Substitutions in a minibinder against a bacterial cyclic nucleotide-binding domain-containing protein

Target sequence: MNPSPQAPSLAAFLCTMGLDAALSEALCQRLPRLTLRAGQALLAQGAMQESAFYIEAGIARACHYTRDGQERCKEFYFEGELCLLYNSWLTGSPARYQLEALTELQVVRVPIALLDEPVWQPVCMALLRQQLGYKERKEAFLLLHSPEERYRELCHTFPHWPARLTQVQLANYIGISPVTLSRIRRRINTG

Starting 65-residue binder: MISKSEKQSEQFKQAKELAKQLFELWDDLELNDDDSFDDPEYFRKLLKKALNFADQLEFNSSKEK

Modelled complex:
């Protein structure tokens, strides 16, 4: 079996985001790595966020659990992404979403306090710019497009998602029912 | 007259504060069962303002190198 492409190392990721290369390497040698099984929480709903998590392998998700136990899953995080709740980071408030492993997950734990150090300002600005841009595109995507257009755009923007997420997860992300998504996928495949 | 370092630090604080306001609003809207997107054009304008401000800081930081 051929090896799969690998996400960049956390050191490479931070360097790309604007942290000094030597500092990035030295830091990442000391940061702990974790392996989680599917369903294990990185950050429980209601808890204080003390770490971000860089994903080396697997998929994480952000979900809100209602009082009667229904889940409302909003975000997915893949290899090469830094997984954190931005509102909790910026306000210091308890997590409004649970961060959890969707699959077996390998992460590097990054103390959130590092984001507040002055040398990290370029990284923080890059992260904020990325997140703001992502939110702008997601808003336009959900408000301006038909169900079929949403699915086509999702496949264009995230070509690896349809192979790695369930139909229910994809449908929930683009705001349609799984039955509607099944019909769209069938229609696209026949022409 | 303020120094370049003080100007960049203040601009960074302003960008974080604007992002904080936007992400608090965004989470509230995502978790609200009520359809409270009463003025999506205002929300979009605020989001574009924050993104443009962040771009200005990144550009100025690159020029100083």
């Amino acid at each position: 079996m051929n090896p799969s492409p690998q996400a960049p190392s956390l050191a490479a990721f931070l360097c790309t985001m604007g942290l000094d290369a030597a500092l990035s390497e030295a830091l990442c040698q000391r940061l702990p790595r974790l392996t989680l099984r599917a369903g294990q929480a990185l950050l429980a709903q209601g808890a204080m966020q003390e770490s971000a998590f860089y994903i080396e392998a697997g998929i994480a998700r952000a979900c809100h659990y209602t009082r009667d136990g229904q889940e409302r899953c909003k975000e997915f995080y893949f290899e090469g992404e830094l997984c954190l709740l931005y509102n909790s980071w910026l306000t210091g408030s308890p997590a409004r979403y649970q961060l959890e492993a969707l699959t077996e997950l390998q992460v590097v734990r990054v103390p959130i306090a590092l984001l507040d150090e002055p040398v990290w300002q370029p990284v923080c600005m890059a992260l904020l710019r990325q997140q703001l841009g992502y939110k702008e595109r997601k808003e336009a995507f959900l408000l301006l497009h038909s169900p079929e257009e949403r699915y086509r755009e999702l496949c264009h923007t995230f070509p690896h998602w349809p192979a790695r997420l369930t139909q229910v997860q994809l449908a929930n992300y683009i705001g349609i029912s799984p039955v509607t998504l099944s019909r769209i996928r069938r229609r696209i495949n026949t022409g | 007259m303020i120094s370049k370092s003080e100007k960049q630090s203040e601009q960074f604080k302003q960008a974080k504060e604007l992002a904080k306001q936007l992400f608090e609003l965004w989470d509230d809207l995502e978790l609200n069962d009520d359809d409270s997107f009463d003025d999506p054009e205002y929300f979009r304008k605020l989001l574009k303002k924050a993104l443009n401000f962040a771009d200005q800081l990144e550009f100025n930081s690159s020029k100083e190198k």

All structures and binding effects here are inferred by computation, not observed in experiments.

Problem. Each candidate is made from, and compared with, the best binder so far, called the template. If the starting binder received L31F and D33S, would it lose grip on the target?

Solution. Yes, its predicted grip loosens. L31, in the first helix, lies against target H64, R96 and Y97, while D33, in the loop, forms a salt bridge with target R72. The candidate has no reliable bound structure. A bulkier ring or the lost charge could be responsible.

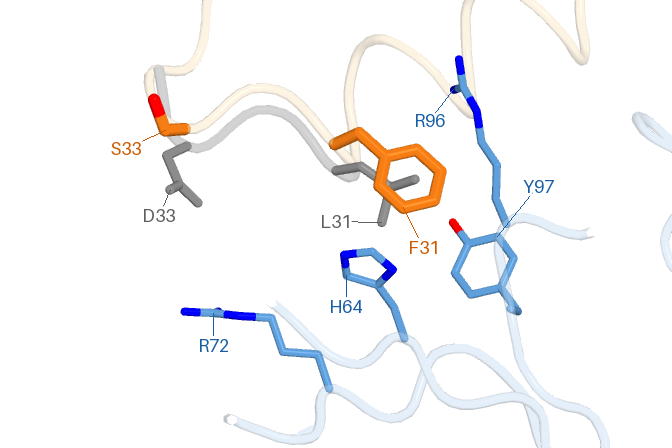
L31F and D33S beside target H64, R72, R96 and Y97, with old side chains gray, new ones orange and target residues blue. These views use one predicted model apiece and draw its polar contacts as dashes; the description keeps to bonds found in a majority of the models.

Problem. Tag the D55A candidate as better, worse or a tie.

Solution. A predicted tie, so the template stays. Alanine gives up this second-helix position's salt bridge with target R129 and only grazes that residue. The charge pair appears dispensable.

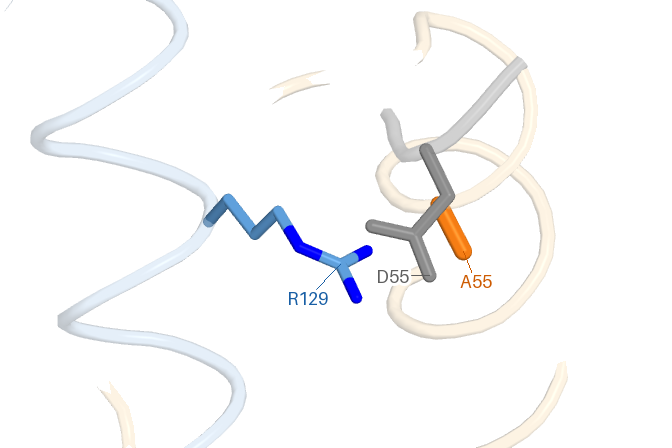
D55A beside target R129.

Problem. Would F12Y with L31I hurt the binder's grip?

Solution. No, the modelled grip improves, and this becomes the template. Tyrosine, in the first helix, keeps phenylalanine's contacts with target Q121, C124 and M125. Isoleucine keeps leucine's contacts and adds a backbone hydrogen bond to target R72. Its branched shape may seat the helix end better, though either substitution could account for the gain.

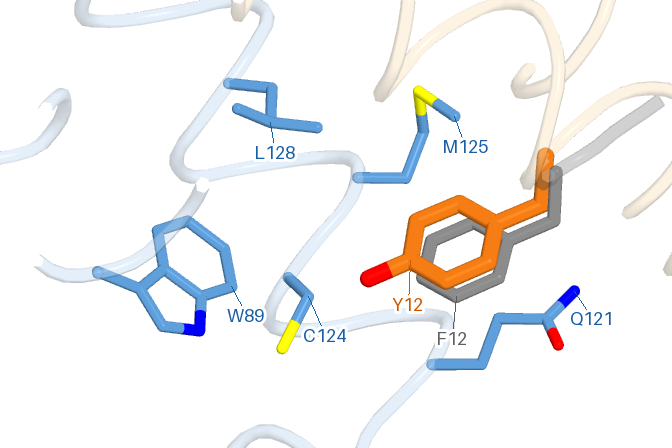
F12Y beside target W89, Q121, C124, M125 and L128.

Problem. Would the binder bind better or worse after F23Q, E24Y, D28E and D33E?

Solution. Far worse, by prediction, with no dependable pose. F23 had nestled among target Y86, L90, Q131, L132 and K135, and D28 had paired with target R96, while E24 and D33 made only glancing contact. Putting polar glutamine in that largely hydrophobic site is a plausible cause, but it is not tested alone.

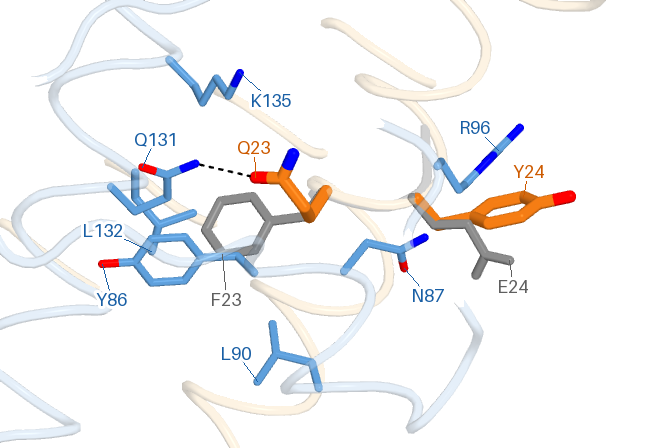
F23Q and E24Y beside target Y86, N87, L90, R96, Q131, L132 and K135.

Problem. What would you expect if P40H were applied to the template?

Solution. Expect stronger binding, probably, and the substitution is carried forward. Proline, early in the second helix, rests on target L143 and L144. Histidine keeps L143 and reaches target E139, forming a hydrogen bond. Its ring can both cover a nonpolar surface and donate to a carboxylate, which may explain the gain.

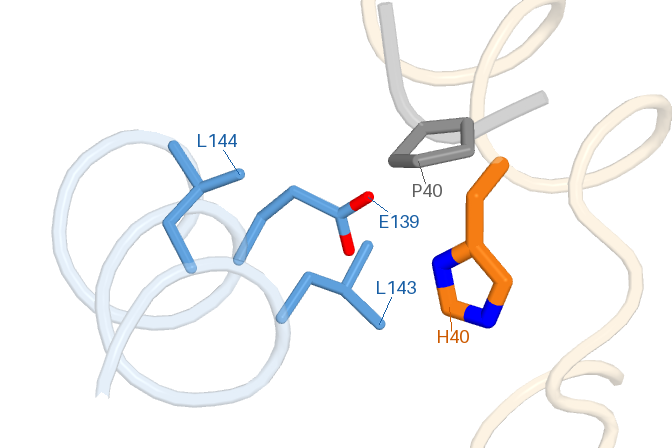
P40H beside target E139, L143 and L144.

Problem. Should I expect K48R to boost binding?

Solution. No, expect little change, so K48 stays. Neither side chain holds a lasting contact with the target from this second-helix position. A new salt bridge between binder R44 and target E139 brings no evident benefit.

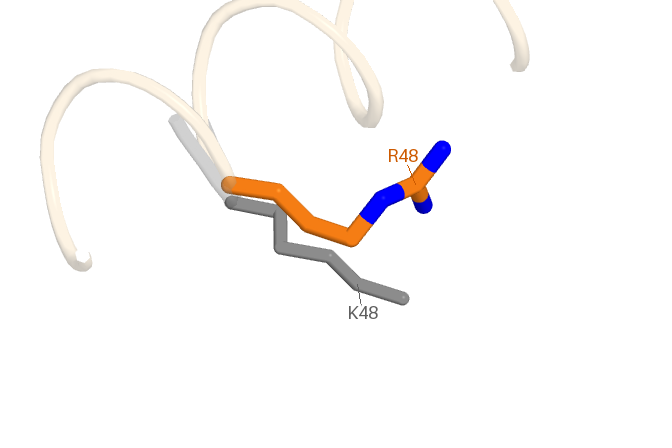
K48R, with no target residue near enough to draw.

Problem. If a candidate with A19S, E24K, W26I and L47A were made, would it lose grip?

Solution. Yes, its predicted grip loosens sharply, and no trustworthy pose emerges. In the template, A19 brushes target L90 and L128, E24 meets target T91, W26 covers target K135, K138 and E139, and L47 touches target L132 and E136. Shrinking W26 and L47 together may remove too much packing, though the individual effects are unresolved.

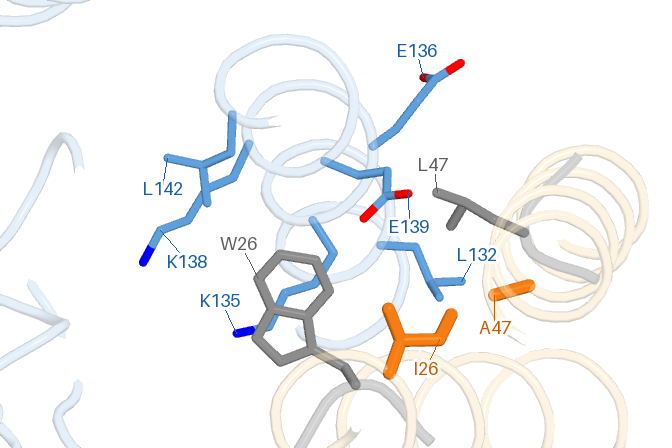
W26I and L47A, laid onto the template's pose, beside target L132, K135, E136, K138 and E139.

Problem. Tag the K20D candidate as better, worse or a tie.

Solution. Much worse, in the prediction. Lysine reaches from the first helix across target L90 and T91, whereas aspartate touches only L90. Binder D27 also loses its hydrogen bond to target N87, and binder D33 its salt bridge to target R72. A short, charged side chain probably suits this surface less than lysine's long hydrocarbon stem.

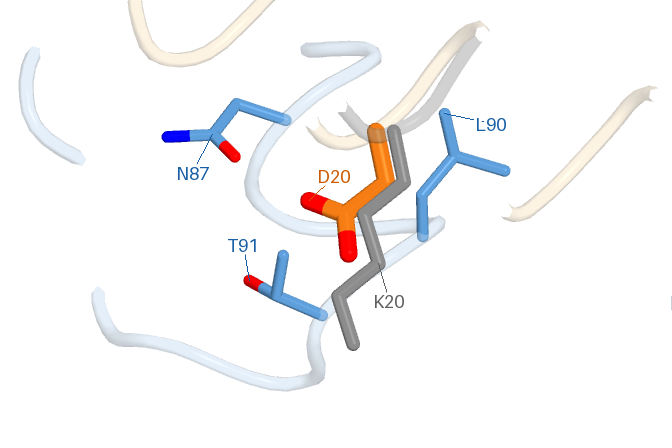
K20D beside target N87, L90 and T91.

Problem. Would K16P hurt the binder's grip?

Solution. Yes, predicted binding weakens greatly, leaving no credible pose. K16 lies against target L90 and forms a salt bridge with target D116. Proline cannot make that bridge and, lacking a backbone amide hydrogen, probably disrupts the first helix.

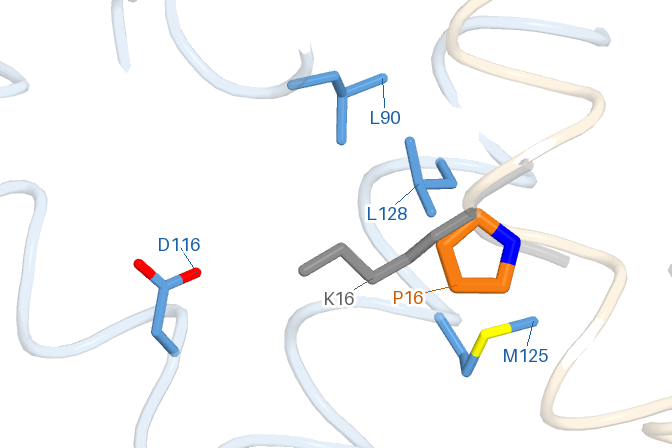
K16P beside target L90, D116, M125 and L128.

Problem. Would the binder bind better or worse after A54L?

Solution. Better, as modelled, so L54 joins the template. This second-helix position already has a backbone hydrogen bond to target R129. Leucine keeps it and also presses against that arginine, plausibly covering a nonpolar stem that alanine leaves open.

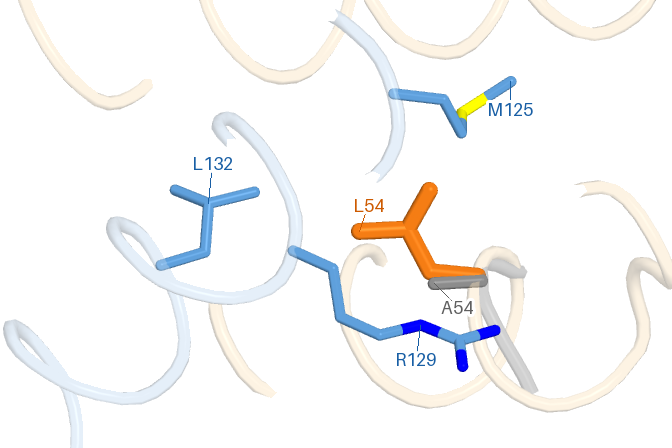
A54L beside target M125, R129 and L132.

Problem. What would you expect if D28N were applied to the template?

Solution. Expect roughly unchanged binding, so D28 stays. Its salt bridge from the first helix to target R96 becomes a hydrogen bond. A neutral polar partner seems sufficient for this arginine.

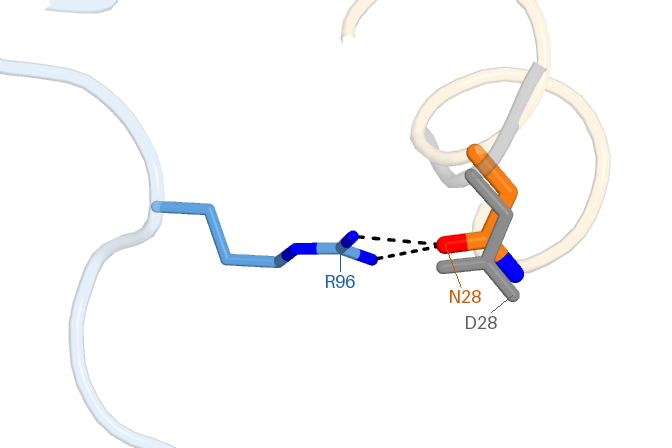
D28N beside target R96.

Problem. Should I expect A19S by itself to boost binding?

Solution. No, expect about the same, and the template stands. Serine touches target L128 just as alanine does, suggesting that either small side chain fits this first-helix site.

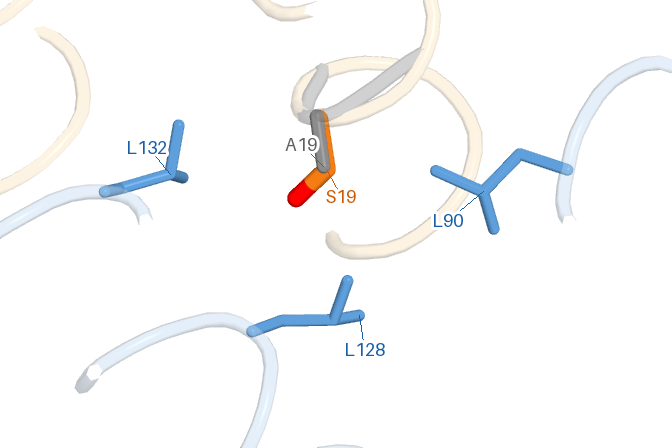
A19S beside target L90, L128 and L132.

Problem. If the K20M candidate were made, would it lose grip?

Solution. No, its predicted grip stays about level, and K20 is retained. Methionine preserves the contacts with target L90 and T91. Taken with K20D, this suggests that reach and nonpolar surface matter more here than positive charge. Binder K16 also loses its bridge to target D116 at no apparent net cost, favoring helix disruption as the explanation for K16P.

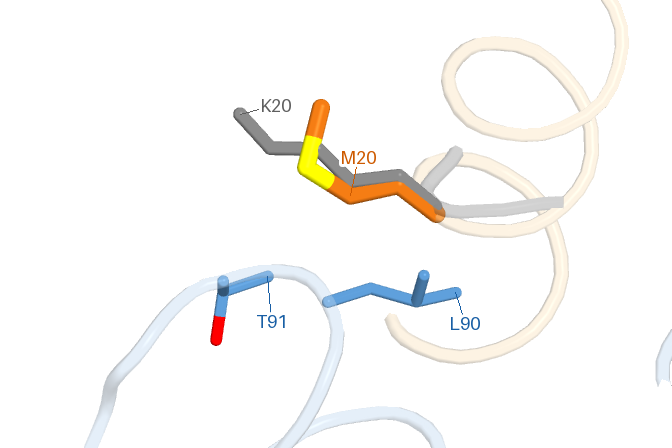
K20M beside target L90 and T91.

Problem. Tag the candidate with S9P, D28P, L47I and K63M as better, worse or a tie.

Solution. Far worse, as computed. P9 loses serine's faint contact with target Q121, and P28 gives up the salt bridge with target R96. I47 retains leucine's contacts with target L132, K135 and E136, while position 63 has no stable partner before or after. Two prolines in the first helix are the likeliest cause, though neither is isolated.

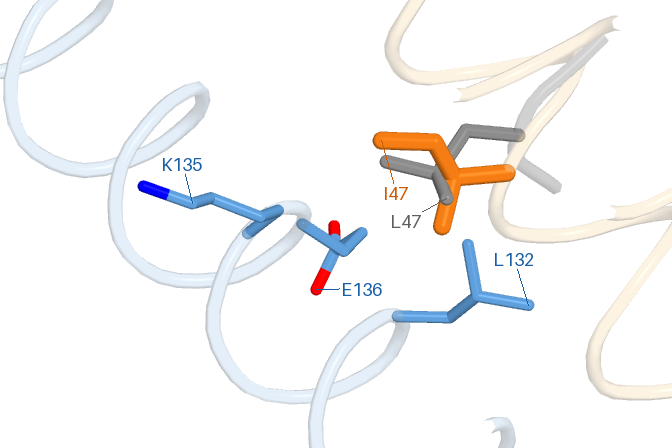
L47I beside target L132, K135 and E136.

Problem. Would A19S, E24K, W26I and L47A hurt the grip of the present template?

Solution. No, predicted binding improves, and all four are carried forward. S19 stays on target L128, while K24 leaves target T91 and skims target N87 and R96. I26 keeps only target E139, and A47 keeps target L132 and E136. Both release target K135, which now forms a salt bridge with binder E30.

The same set fared far worse earlier, and the two templates differ only by A54L. Leucine may anchor the binder enough to allow a rearrangement, but the contacts do not establish this, and the reversal could partly reflect uncertainty in the predictions.

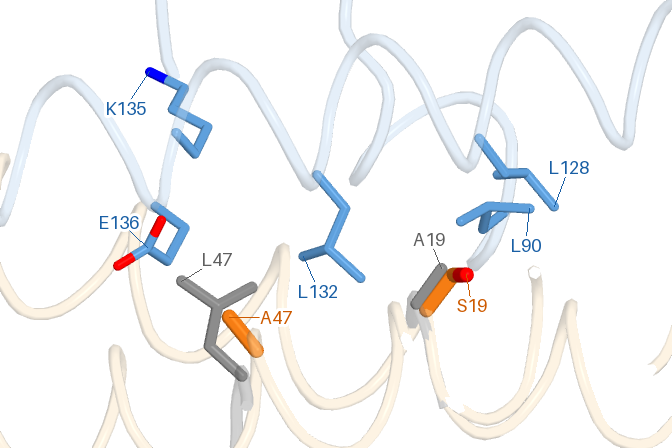
L47A and A19S beside target L90, L128, L132, K135 and E136.

Problem. Would the binder bind better or worse after D34Y?

Solution. Worse, the prediction suggests, so D34 stays. This loop aspartate has no persistent partner. Tyrosine reaches target E139, but neighboring binder D33 loses contact with target R72. The ring may shift the loop, costing more than its new contact returns.

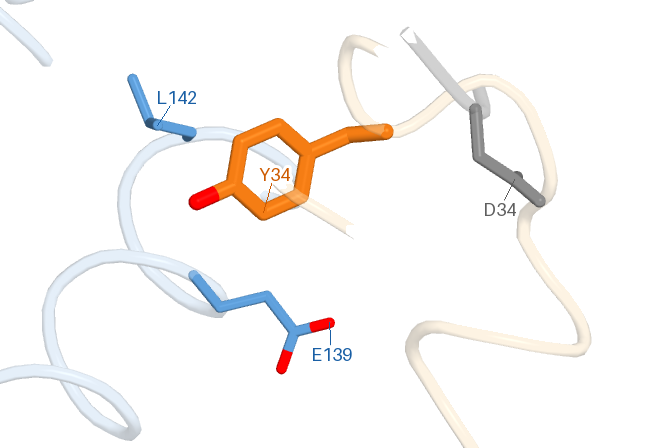
D34Y beside target E139 and L142.

The best design overall carries F12Y, A19S, E24K, W26I, L31I, P40H, L47A and A54L. It is predicted to bind far better than the starting binder, with a confidently modelled interface.

Final sequence: MISKSEKQSEQYKQAKELSKQLFKLIDDLEINDDDSFDDHEYFRKLAKKALNFLDQLEFNSSKEK

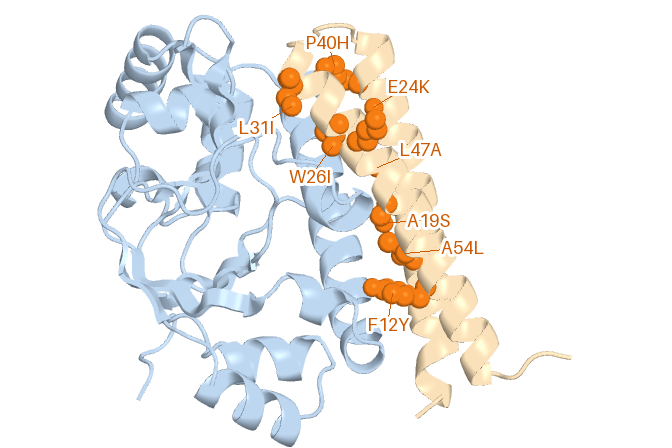
The final complex, with the target pale blue, the binder pale orange and side chains that differ from the start as orange spheres.

The predictions favor a first helix that lays hydrophobic surface along the target: an aromatic ring at binder position 12 by target M125, a small residue at 19 by target L128, a long side chain at 20 over target L90 and T91, and isoleucine at 31 by target H64, R96 and Y97. Phenylalanine at 23, between target Y86, L90 and L132, looks central, although the evidence at 12, 23 and 31 comes from combined substitutions.

On the second helix, the clearest predicted gains come from histidine at 40, against target E139 and L143, and leucine at 54, against target M125 and R129. Smaller residues at 26 and 47 are favored only within the four-substitution set, with L54 present. The salt bridges from binder positions 28 and 55 each appear optional. The predictions argue against proline within the first helix, aspartate at 20 and tyrosine at 34.